Student: The target is an anti-sigma factor antagonist from an unclassified Acidobacteriota bacterium: MIFLIWYNLNRTKGSSQSIVLLMKEKAMINLEKKENPEKKGVIISVDGKIDTNGTEALREKIRESLDDVDLRFVIIDLAKCDFITSVGLGMLVGAHKKANAIGKKLAFVNLHKNIESIFRITNLYTFFNVSSKAGQVWGE

The starting binder is a nanobody, numbered sequentially rather than by an antibody scheme: EVQLQASGGGLVQAGGSLRLSCAASRSLSSFLQMGWYRQAPGKQRELVASILGEYTLPYPDSVKGRFAISRDNAENTVYLQMNSLKPEDTAVYYCNTLDGDFRAFWGQGTQVTVSS

A model of the two together, with the target as the first chain:
Amino acid sequence: MIFLIWYNLNRTKGSSQSIVLLMKEKAMINLEKKENPEKKGVIISVDGKIDTNGTEALREKIRESLDDVDLRFVIIDLAKCDFITSVGLGMLVGAHKKANAIGKKLAFVNLHKNIESIFRITNLYTFFNVSSKAGQVWGE
Amino acid sequence: EVQLQASGGGLVQAGGSLRLSCAASRSLSSFLQMGWYRQAPGKQRELVASILGEYTLPYPDSVKGRFAISRDNAENTVYLQMNSLKPEDTAVYYCNTLDGDFRAFWGQGTQVTVSS
């Protein structure tokens, strides 16, 4: 889906044609949060690529969740994510270390085979908290 | 196109120390990950130490507290400091790197032999 954003520079066109500029280029990744207050957890579902833009969007969602005093578990659901850059991977390592430092648990579930392979060749599979399902992370 | 040269192996008595070096033909900042593996006769190659980005990953229990990985970006060299060596540390040690496309490059091994 393409969104056009009003840039305050569209005066170069005729005034009779209004251009409604929507949000630009946020369609590369979709991030959906679903909270479980009873378990003090949140699931961030990643649909798309953890590339340059996807890394920054995901970093912000993780930061918001780690800063939330009501949350103890932050779960990244990678079922619809089959691509990650080296920069994205470094971001996840940093987020994992931050979560540990503040007494929270960052975990990964539903790894696509491509992501699992990358976690394994980089020796991160045992470094990260990897589980099959969110319930296994918060004790169901 | 990436050349890694490992050196510093040799014969050492139990309880001794060795420092392995791995010189890279390219700036270390161009790699996602740098690491050391070892392979003893009849065993599978195992990870000993790794740096990913700016992070040193946890060491295996078999070497934790005795081995330390480090790097010198100015010399394009990765090091493995091995202290309190045991006979079971006897192996061929390999350095490796991964680039940003997850391609692996391996150095030639250097033999470490720890006598009792």
């Amino acid at each position: 889906m393409i969104f056009l954003i009003w840039y305050n520079l569209n005066r170069t066109k005729g005034s009779s044609q209004s251009i409604v500029l929507l949000m630009k280029e946020k369609a590369m990744i979709n991030l959906e949060k679903k909270e479980n207050p009873e378990k003090k957890g949140v699931i961030i579902s990643v649909d798309g690529k953890i590339d340059t833009n996807g890394t920054e969007a995901l970093r912000e969602k993780i930061r918001e969740s780690l800063d939330d005093v009501d949350l103890r578990f932050v779960i990244i659901d990678l079922a619809k994510c089959d691509f990650i850059t080296s920069v994205g991977l470094g971001m996840l390592v940093g987020a994992h270390k931050k979560a540990n430092a503040i007494g929270k648990k960052l975990a990964f579930v539903n790894l696509h085979k491509n992501i699992e392979s990358i976690f394994r060749i980089t020796n991160l599979y045992t470094f990260f908290n990897v589980s099959s399902k969110a319930g296994q992370v918060w004790g169901e | 196109e990436v050349q890694l040269q490992a050196s510093g192996g040799g014969l050492v008595q139990a309880g001794g120390s060795l420092r392995l070096s791995c010189a890279a033909s390219r700036s270390l900042s161009s790699f996602l990950q740098m690491g050391w593996y070892r392979q003893a006769p009849g065993k599978q190659r195992e990870l000993v130490a790794s740096i990913l980005g700016e992070y040193t990953l946890p060491y295996p229990d078999s070497v934790k507290g005795r081995f330390a990985i480090s790097r010198d970006n100015a010399e394009n060299t990765v090091y493995l400091q091995m202290n309190s060596l045991k006979p079971e540390d006897t192996a061929v040690y390999y350095c490796n790197t991964l680039d940003g496309d997850f391609r692996a490059f391996w150095g030639q091994g250097t033999q470490v032999t720890v006598s009792s």

Where do they meet?

Tutor: On a largely hydrophobic patch of helices and loops. The nanobody's CDR1 touches target Ser86 and Thr122, CDR2 reaches from target Val93 and Lys97 to Leu124 and Phe127, and CDR3 covers target Leu89, Ile118, Ile121 and Thr122. Framework Tyr37 and Leu47 meet target Asn123. All structures and binding changes here come from computation, not experiment. Each step mutates the incumbent, the best nanobody so far, and is judged against it.

Student: What happens with Tyr55 to His and Leu57 to Ile, in CDR2?

Tutor: Affinity is expected to stay about level, so the incumbent remains. His55 keeps target Val93 but loses Gly94 and Lys97, and Ile57 only grazes the target. A new hydrogen bond from the binder's Thr56 backbone to target Lys97 may compensate.

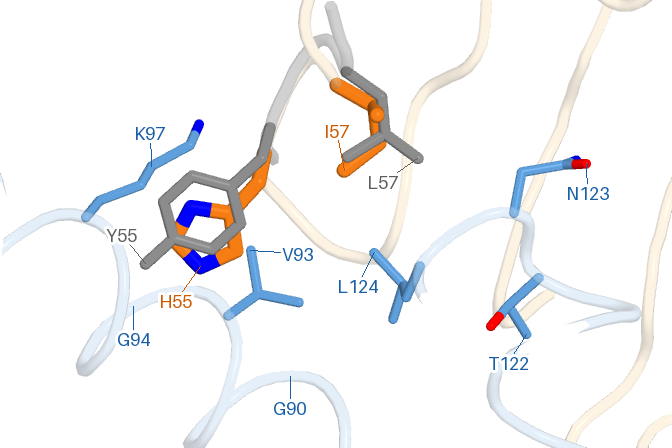
Tyr55 to His and Leu57 to Ile near target Val93, Lys97 and Leu124, with old side chains gray, new ones orange and target residues blue. Each close-up shows one of several predicted models, with close polar atoms joined by dashes; the text goes by what most predictions agree on, which may be fewer bonds.

Student: And Leu52 to Ile in CDR2, with Phe102 to Gly in CDR3?

Tutor: That is expected to hurt badly, and no reliable binding arrangement emerges. Leu52 lies against target Thr122 and Leu124, and Phe102 against Leu89, Ile118, Ile121 and Thr122. Losing the ring plausibly empties that hydrophobic surface, though Ile52 may share the blame.

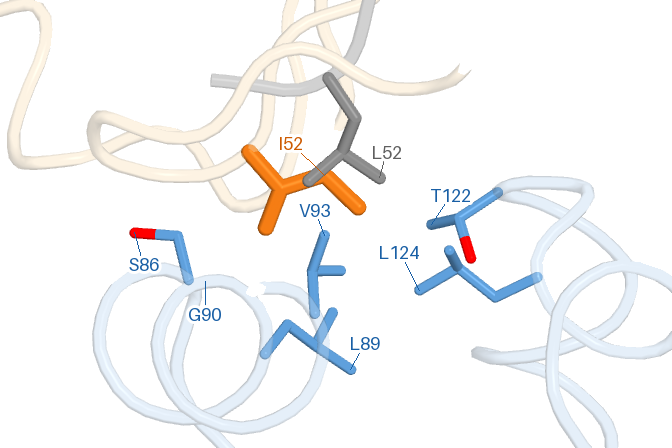
Leu52 to Ile near target Thr122 and Leu124.

Student: What about Tyr55 to Phe with Phe102 to His?

Tutor: This pair is expected to reduce affinity sharply, again leaving the placement uncertain. Phe55 merely lacks a hydroxyl, whereas His102 brings polarity to the target's leucine and isoleucines. That makes His102 the likelier cause, though it is not isolated.

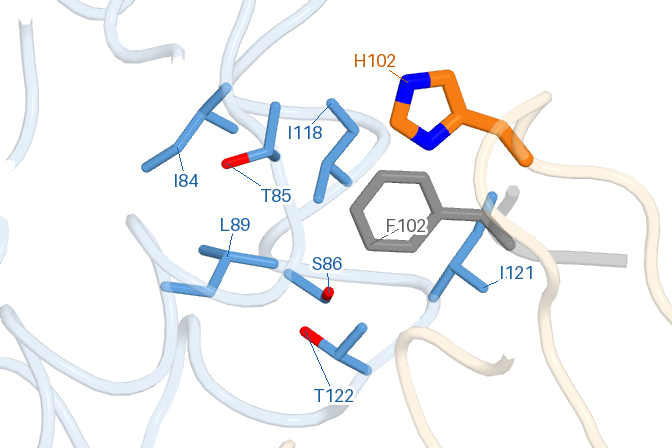
Phe102 to His near target Leu89, Ile118, Ile121 and Thr122.

Student: Leu57 to Lys and Pro58 to Gln, both in CDR2?

Tutor: They are expected to hurt. Gln58 keeps target Phe127 and hydrogen-bonds to the Asn123 backbone, but Lys57 gives up Leu124, and the binder's Tyr55 lets go of target Val93, Gly94 and Lys97. The new bond apparently cannot repay the lost packing.

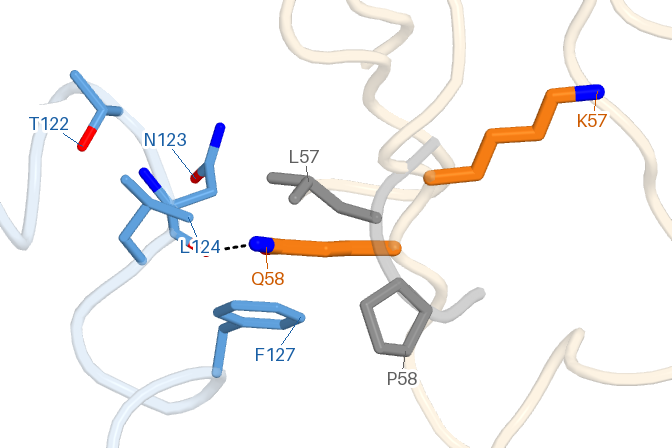
Leu57 to Lys and Pro58 to Gln near target Asn123, Leu124 and Phe127.

Student: How does Gln33 to Leu fare in CDR1?

Tutor: It is expected to reduce affinity. Both side chains touch target Thr122, but leucine cannot make glutamine's hydrogen bond to that residue's backbone, which may matter in this design.

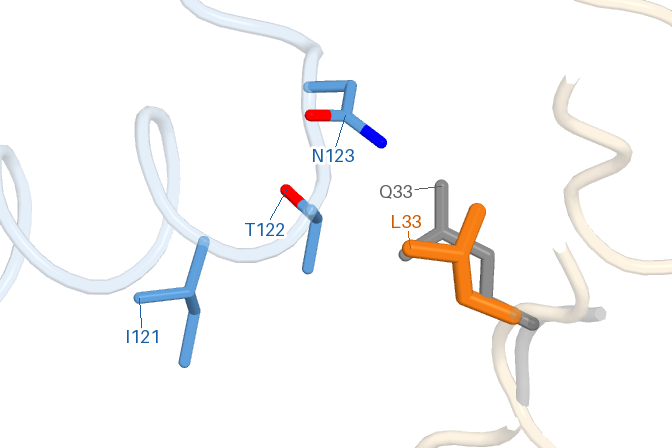
Gln33 to Leu beside target Thr122.

Student: And Pro58 to Ile?

Tutor: This is expected to help, and becomes the incumbent. Ile58 adds target Asn123 to its contact with Phe127, while the binder's Thr56 settles against target Phe127 and Lys97, hydrogen-bonding to the lysine. Replacing rigid proline may let the loop resettle. The gain comes despite Gln33 losing its hydrogen bond and Tyr55 leaving target Val93 and Gly94.

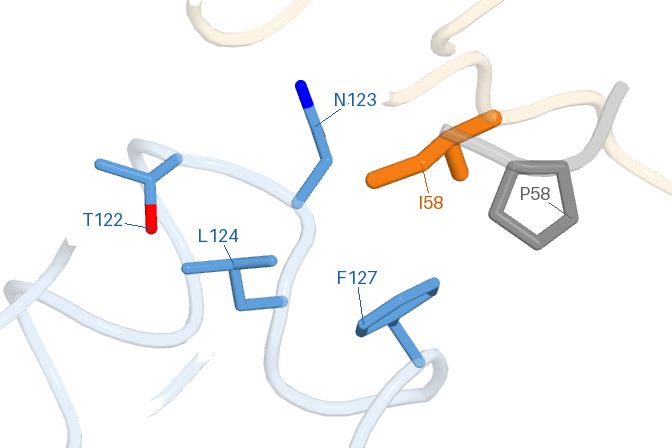
Pro58 to Ile beside target Asn123 and Phe127.

Student: What does Leu52 to Phe do?

Tutor: Here it is expected to hurt a great deal. The ring adds target Leu89, Val93 and Thr122 to Leu124, and the binder's Tyr55 returns to target Val93, Gly94 and Lys97. But Thr56 loses its hold on target Lys97 and Phe127, so the loop's rearrangement may outweigh the extra packing.

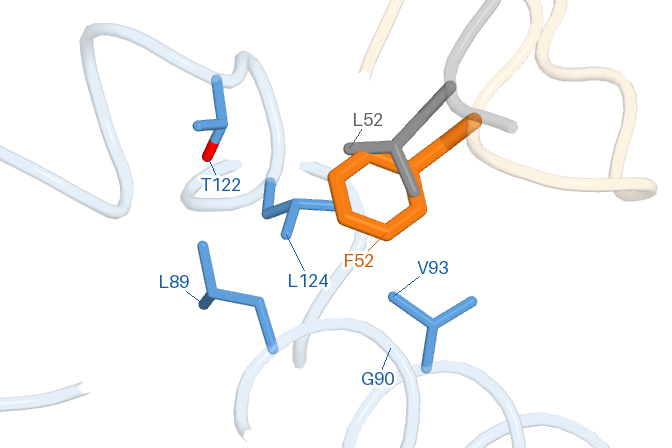
Leu52 to Phe among target Leu89, Val93, Thr122 and Leu124.

Student: Leu32 to Pro in CDR1, with Leu98 to Tyr in CDR3?

Tutor: Little change in affinity is expected, and the incumbent stays. The nanobody docks differently, though. Position 32 moves from target Ser86 to Lys97, and position 98 leaves target Ile121 and Thr122 for Gly90, Met91 and a hydrogen bond to the Val87 backbone. That says little about either mutation in the original arrangement.

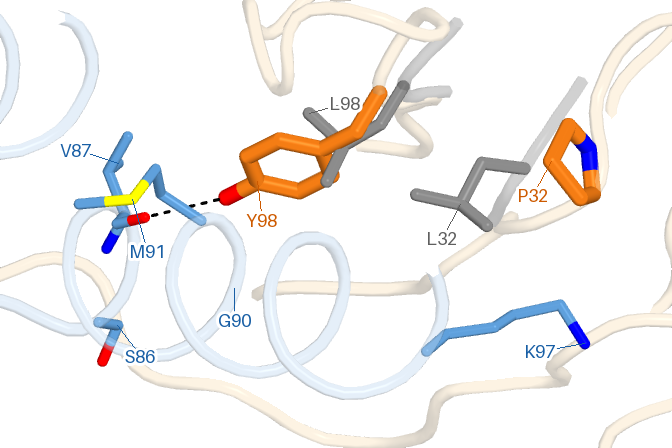
Leu32 to Pro and Leu98 to Tyr near target Val87, Gly90, Met91 and Lys97, with the old binder overlaid on the new pose.

Student: What about Tyr55 to Asp, with Gly100 to Ala in CDR3?

Tutor: The pair is expected to enhance affinity and is carried forward. Tyr55 only brushes target Lys97, whereas negatively charged Asp55 forms a salt bridge with it. Ala100, like glycine, hardly meets target Ser86. The charge pairing is the likelier explanation, but the two mutations are not separated.

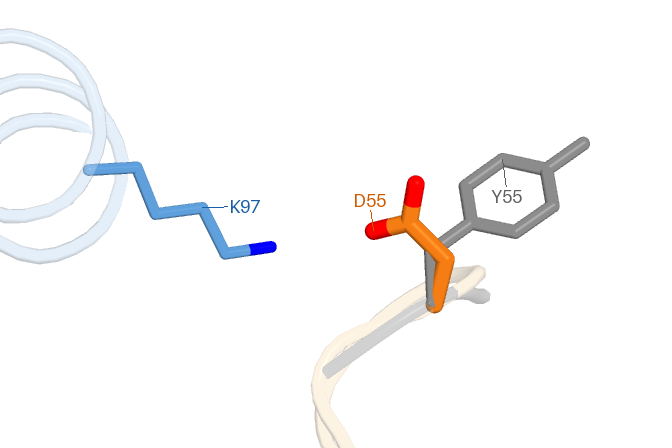
Tyr55 to Asp beside target Lys97.

Student: And Asp55 to Tyr with Thr56 to Ile?

Tutor: These are expected to hurt. Tyr55 loses the salt bridge and finds no lasting contact. Ile56 still touches target Val93 and Lys97, but loses Phe127 and the hydrogen bond. Stripping both polar partners from the lysine is probably costly.

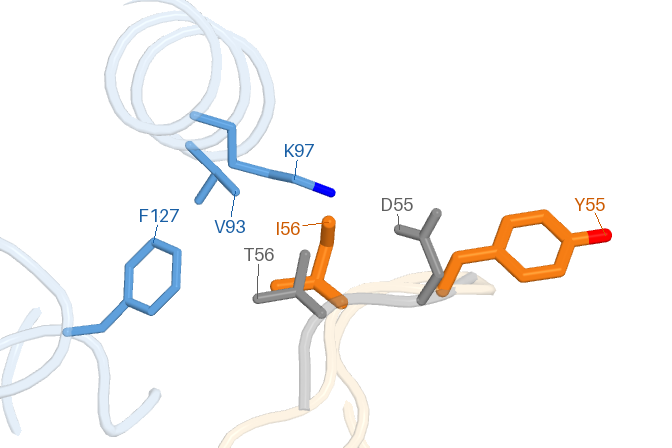
Asp55 to Tyr and Thr56 to Ile near target Val93, Lys97 and Phe127.

Student: Met34 to Val in CDR1, together with Leu52 to Phe?

Tutor: This combination is expected to help, and takes over as incumbent. Phe52 extends from target Thr122 and Leu124 to Leu89, Gly90 and Val93, this time without displacing the binder's Thr56. Neither residue at 34 holds onto the target. Val34, or the Asp55 and Ala100 acquired since the earlier attempt, may let the loop accommodate the ring.

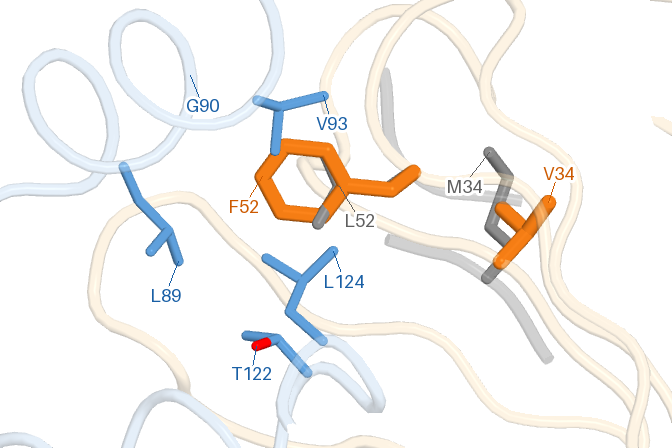
Met34 to Val and Leu52 to Phe, with target Leu89, Gly90, Val93, Thr122 and Leu124.

Student: How about Phe52 to Tyr and Leu98 to Ile?

Tutor: Together they are expected to reduce affinity. Tyr52 keeps the ring's contacts and adds a hydrogen bond to the target's Gly90 backbone, while Ile98 keeps target Ile121 but loses Thr122. Either burying a hydroxyl or thinning that packing could be responsible.

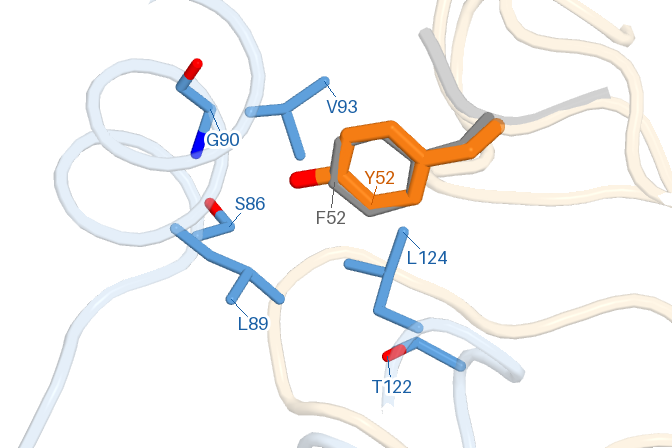
Phe52 to Tyr near target Leu89, Gly90 and Val93.

Student: Gln33 to Ser with Ala100 to Lys?

Tutor: That is expected to make little difference, and is not kept. Ser33 falls short of target Thr122, while the backbone of Lys100 hydrogen-bonds to target Ser86. The loss and gain may cancel.

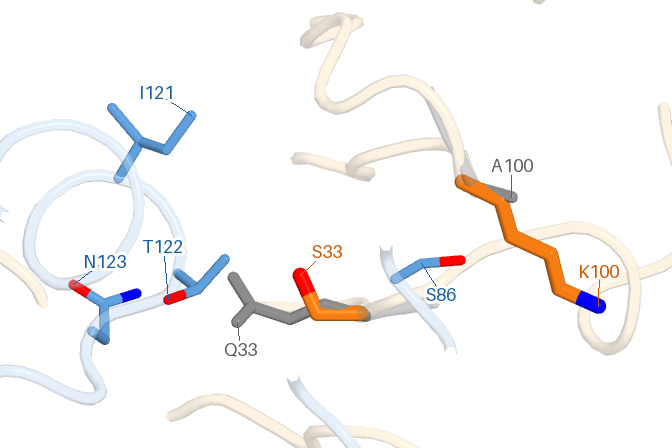
Gln33 to Ser and Ala100 to Lys near target Ser86 and Thr122.

Student: And Leu32 to Ile?

Tutor: It is expected neither to help nor hurt appreciably, so Leu32 stays. Both isomers rest against target Ser86, which seems indifferent to their branching.

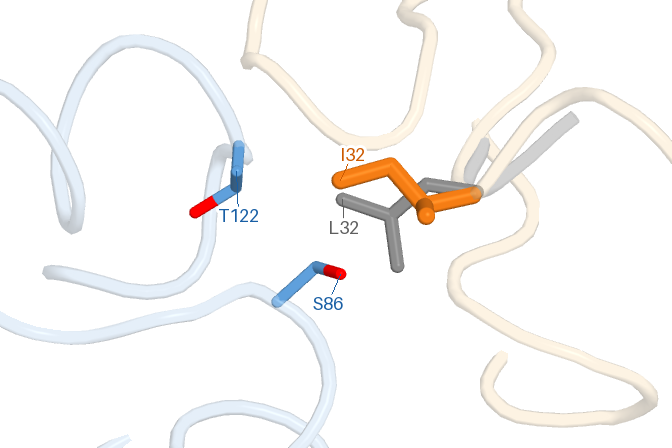
Leu32 to Ile beside target Ser86.

Student: What comes of Ile58 to Phe?

Tutor: It is expected to hurt. Isoleucine sits against target Asn123 and Phe127, whereas the ring loses Phe127 and only skims Asn123 and Thr126. It is probably the wrong shape for this space.

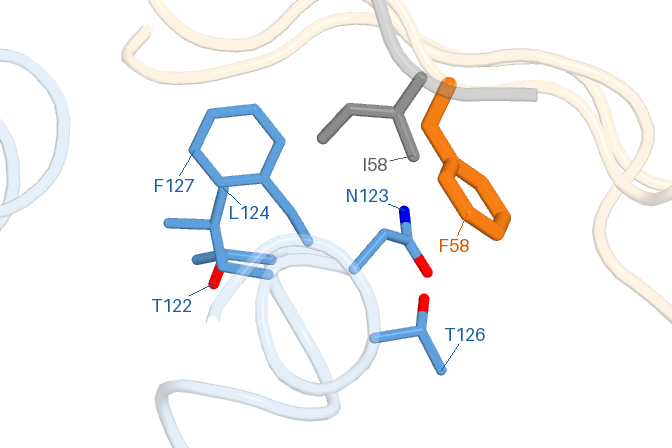
Ile58 to Phe near target Asn123, Thr126 and Phe127.

Student: Leu32 to Gln with Phe102 to Ile?

Tutor: The mutations are expected to reduce affinity. Gln32 still meets target Ser86. Ile102 touches target Ile121 and Thr122 but gives up Ser86, Leu89 and Ile118, and the binder's Phe52 slips off target Gly90. This suggests position 102 needs a ring's reach as well as hydrophobicity, although Gln32 may contribute.

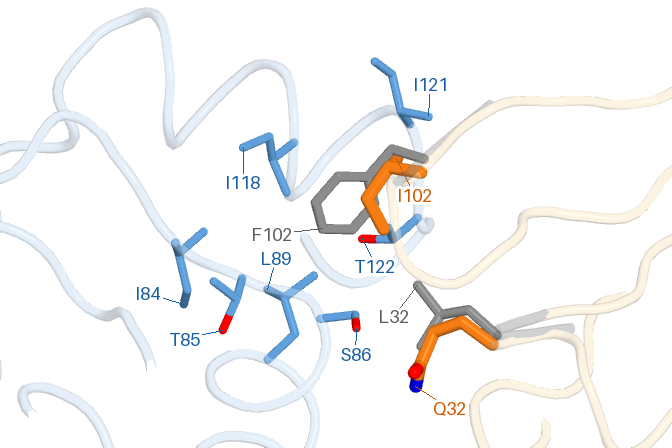
Leu32 to Gln and Phe102 to Ile near target Ser86, Leu89, Ile118 and Ile121.

Student: And Thr56 to Val with Leu98 to Asp?

Tutor: They are expected to hurt severely, and the nanobody docks differently. Val56 loses target Val93, Lys97 and Phe127, hydrogen bond included. Asp98 abandons target Ile121 and Thr122 for a salt bridge with Arg59. A charge probably suits that hydrophobic spot poorly, but either mutation could drive the shift.

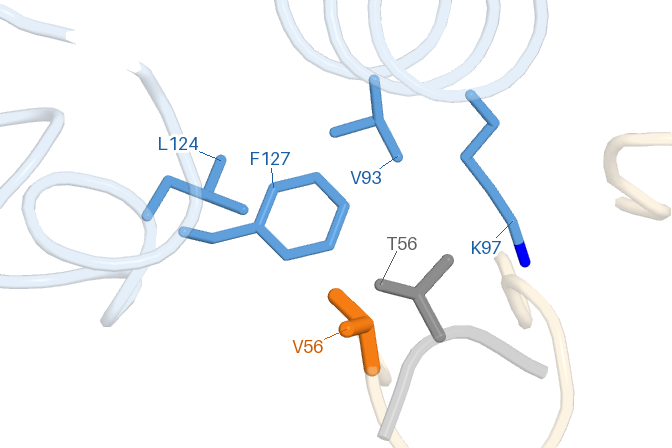
Thr56 to Val near target Val93, Lys97 and Phe127.

Student: Which design is best overall?

Tutor: The one carrying Met34 to Val, Leu52 to Phe, Tyr55 to Asp, Pro58 to Ile and Gly100 to Ala. Its interface is confidently modelled, and it is expected to bind far better than the start: EVQLQASGGGLVQAGGSLRLSCAASRSLSSFLQVGWYRQAPGKQRELVASIFGEDTLIYPDSVKGRFAISRDNAENTVYLQMNSLKPEDTAVYYCNTLDADFRAFWGQGTQVTVSS

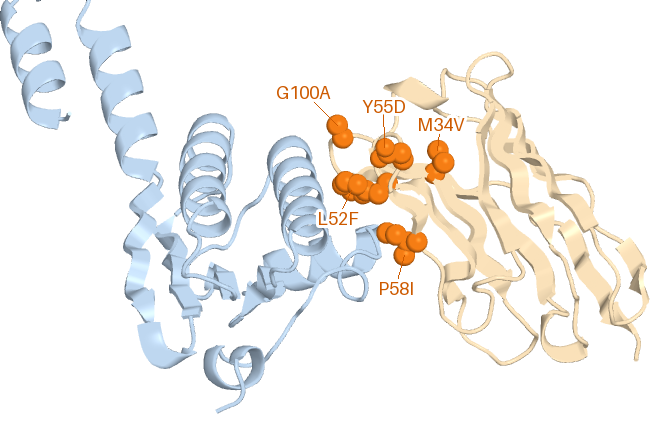
The final complex, with the target pale blue, the binder pale orange and side chains that differ from the start as orange spheres.

Student: So what does this target want from a binder?

Tutor: The predictions favor a hydrophobic center with polar partners at its edges. Binder Phe102 covers target Leu89 and Ile118, Leu98 covers Ile121 and Thr122, and Phe52 spans Leu89 to Leu124, though that ring pays off only with suitable residues elsewhere in the binder. Position 58 favors isoleucine against target Asn123 and Phe127. Target Lys97 suits an acidic residue at 55 and threonine's hydroxyl at 56. Framework Tyr37 and Leu47 hold target Asn123 but are never varied, while positions 32 and 100 seem more tolerant.

The predictions disfavor phenylalanine at 58 and leucine at 33. Less certainly, since these mutations come in pairs, they argue against smaller or polar residues at 102, a charge at 98, and removing the polar partners of target Lys97. A new hydrogen bond or salt bridge is not expected to help reliably when it costs existing packing.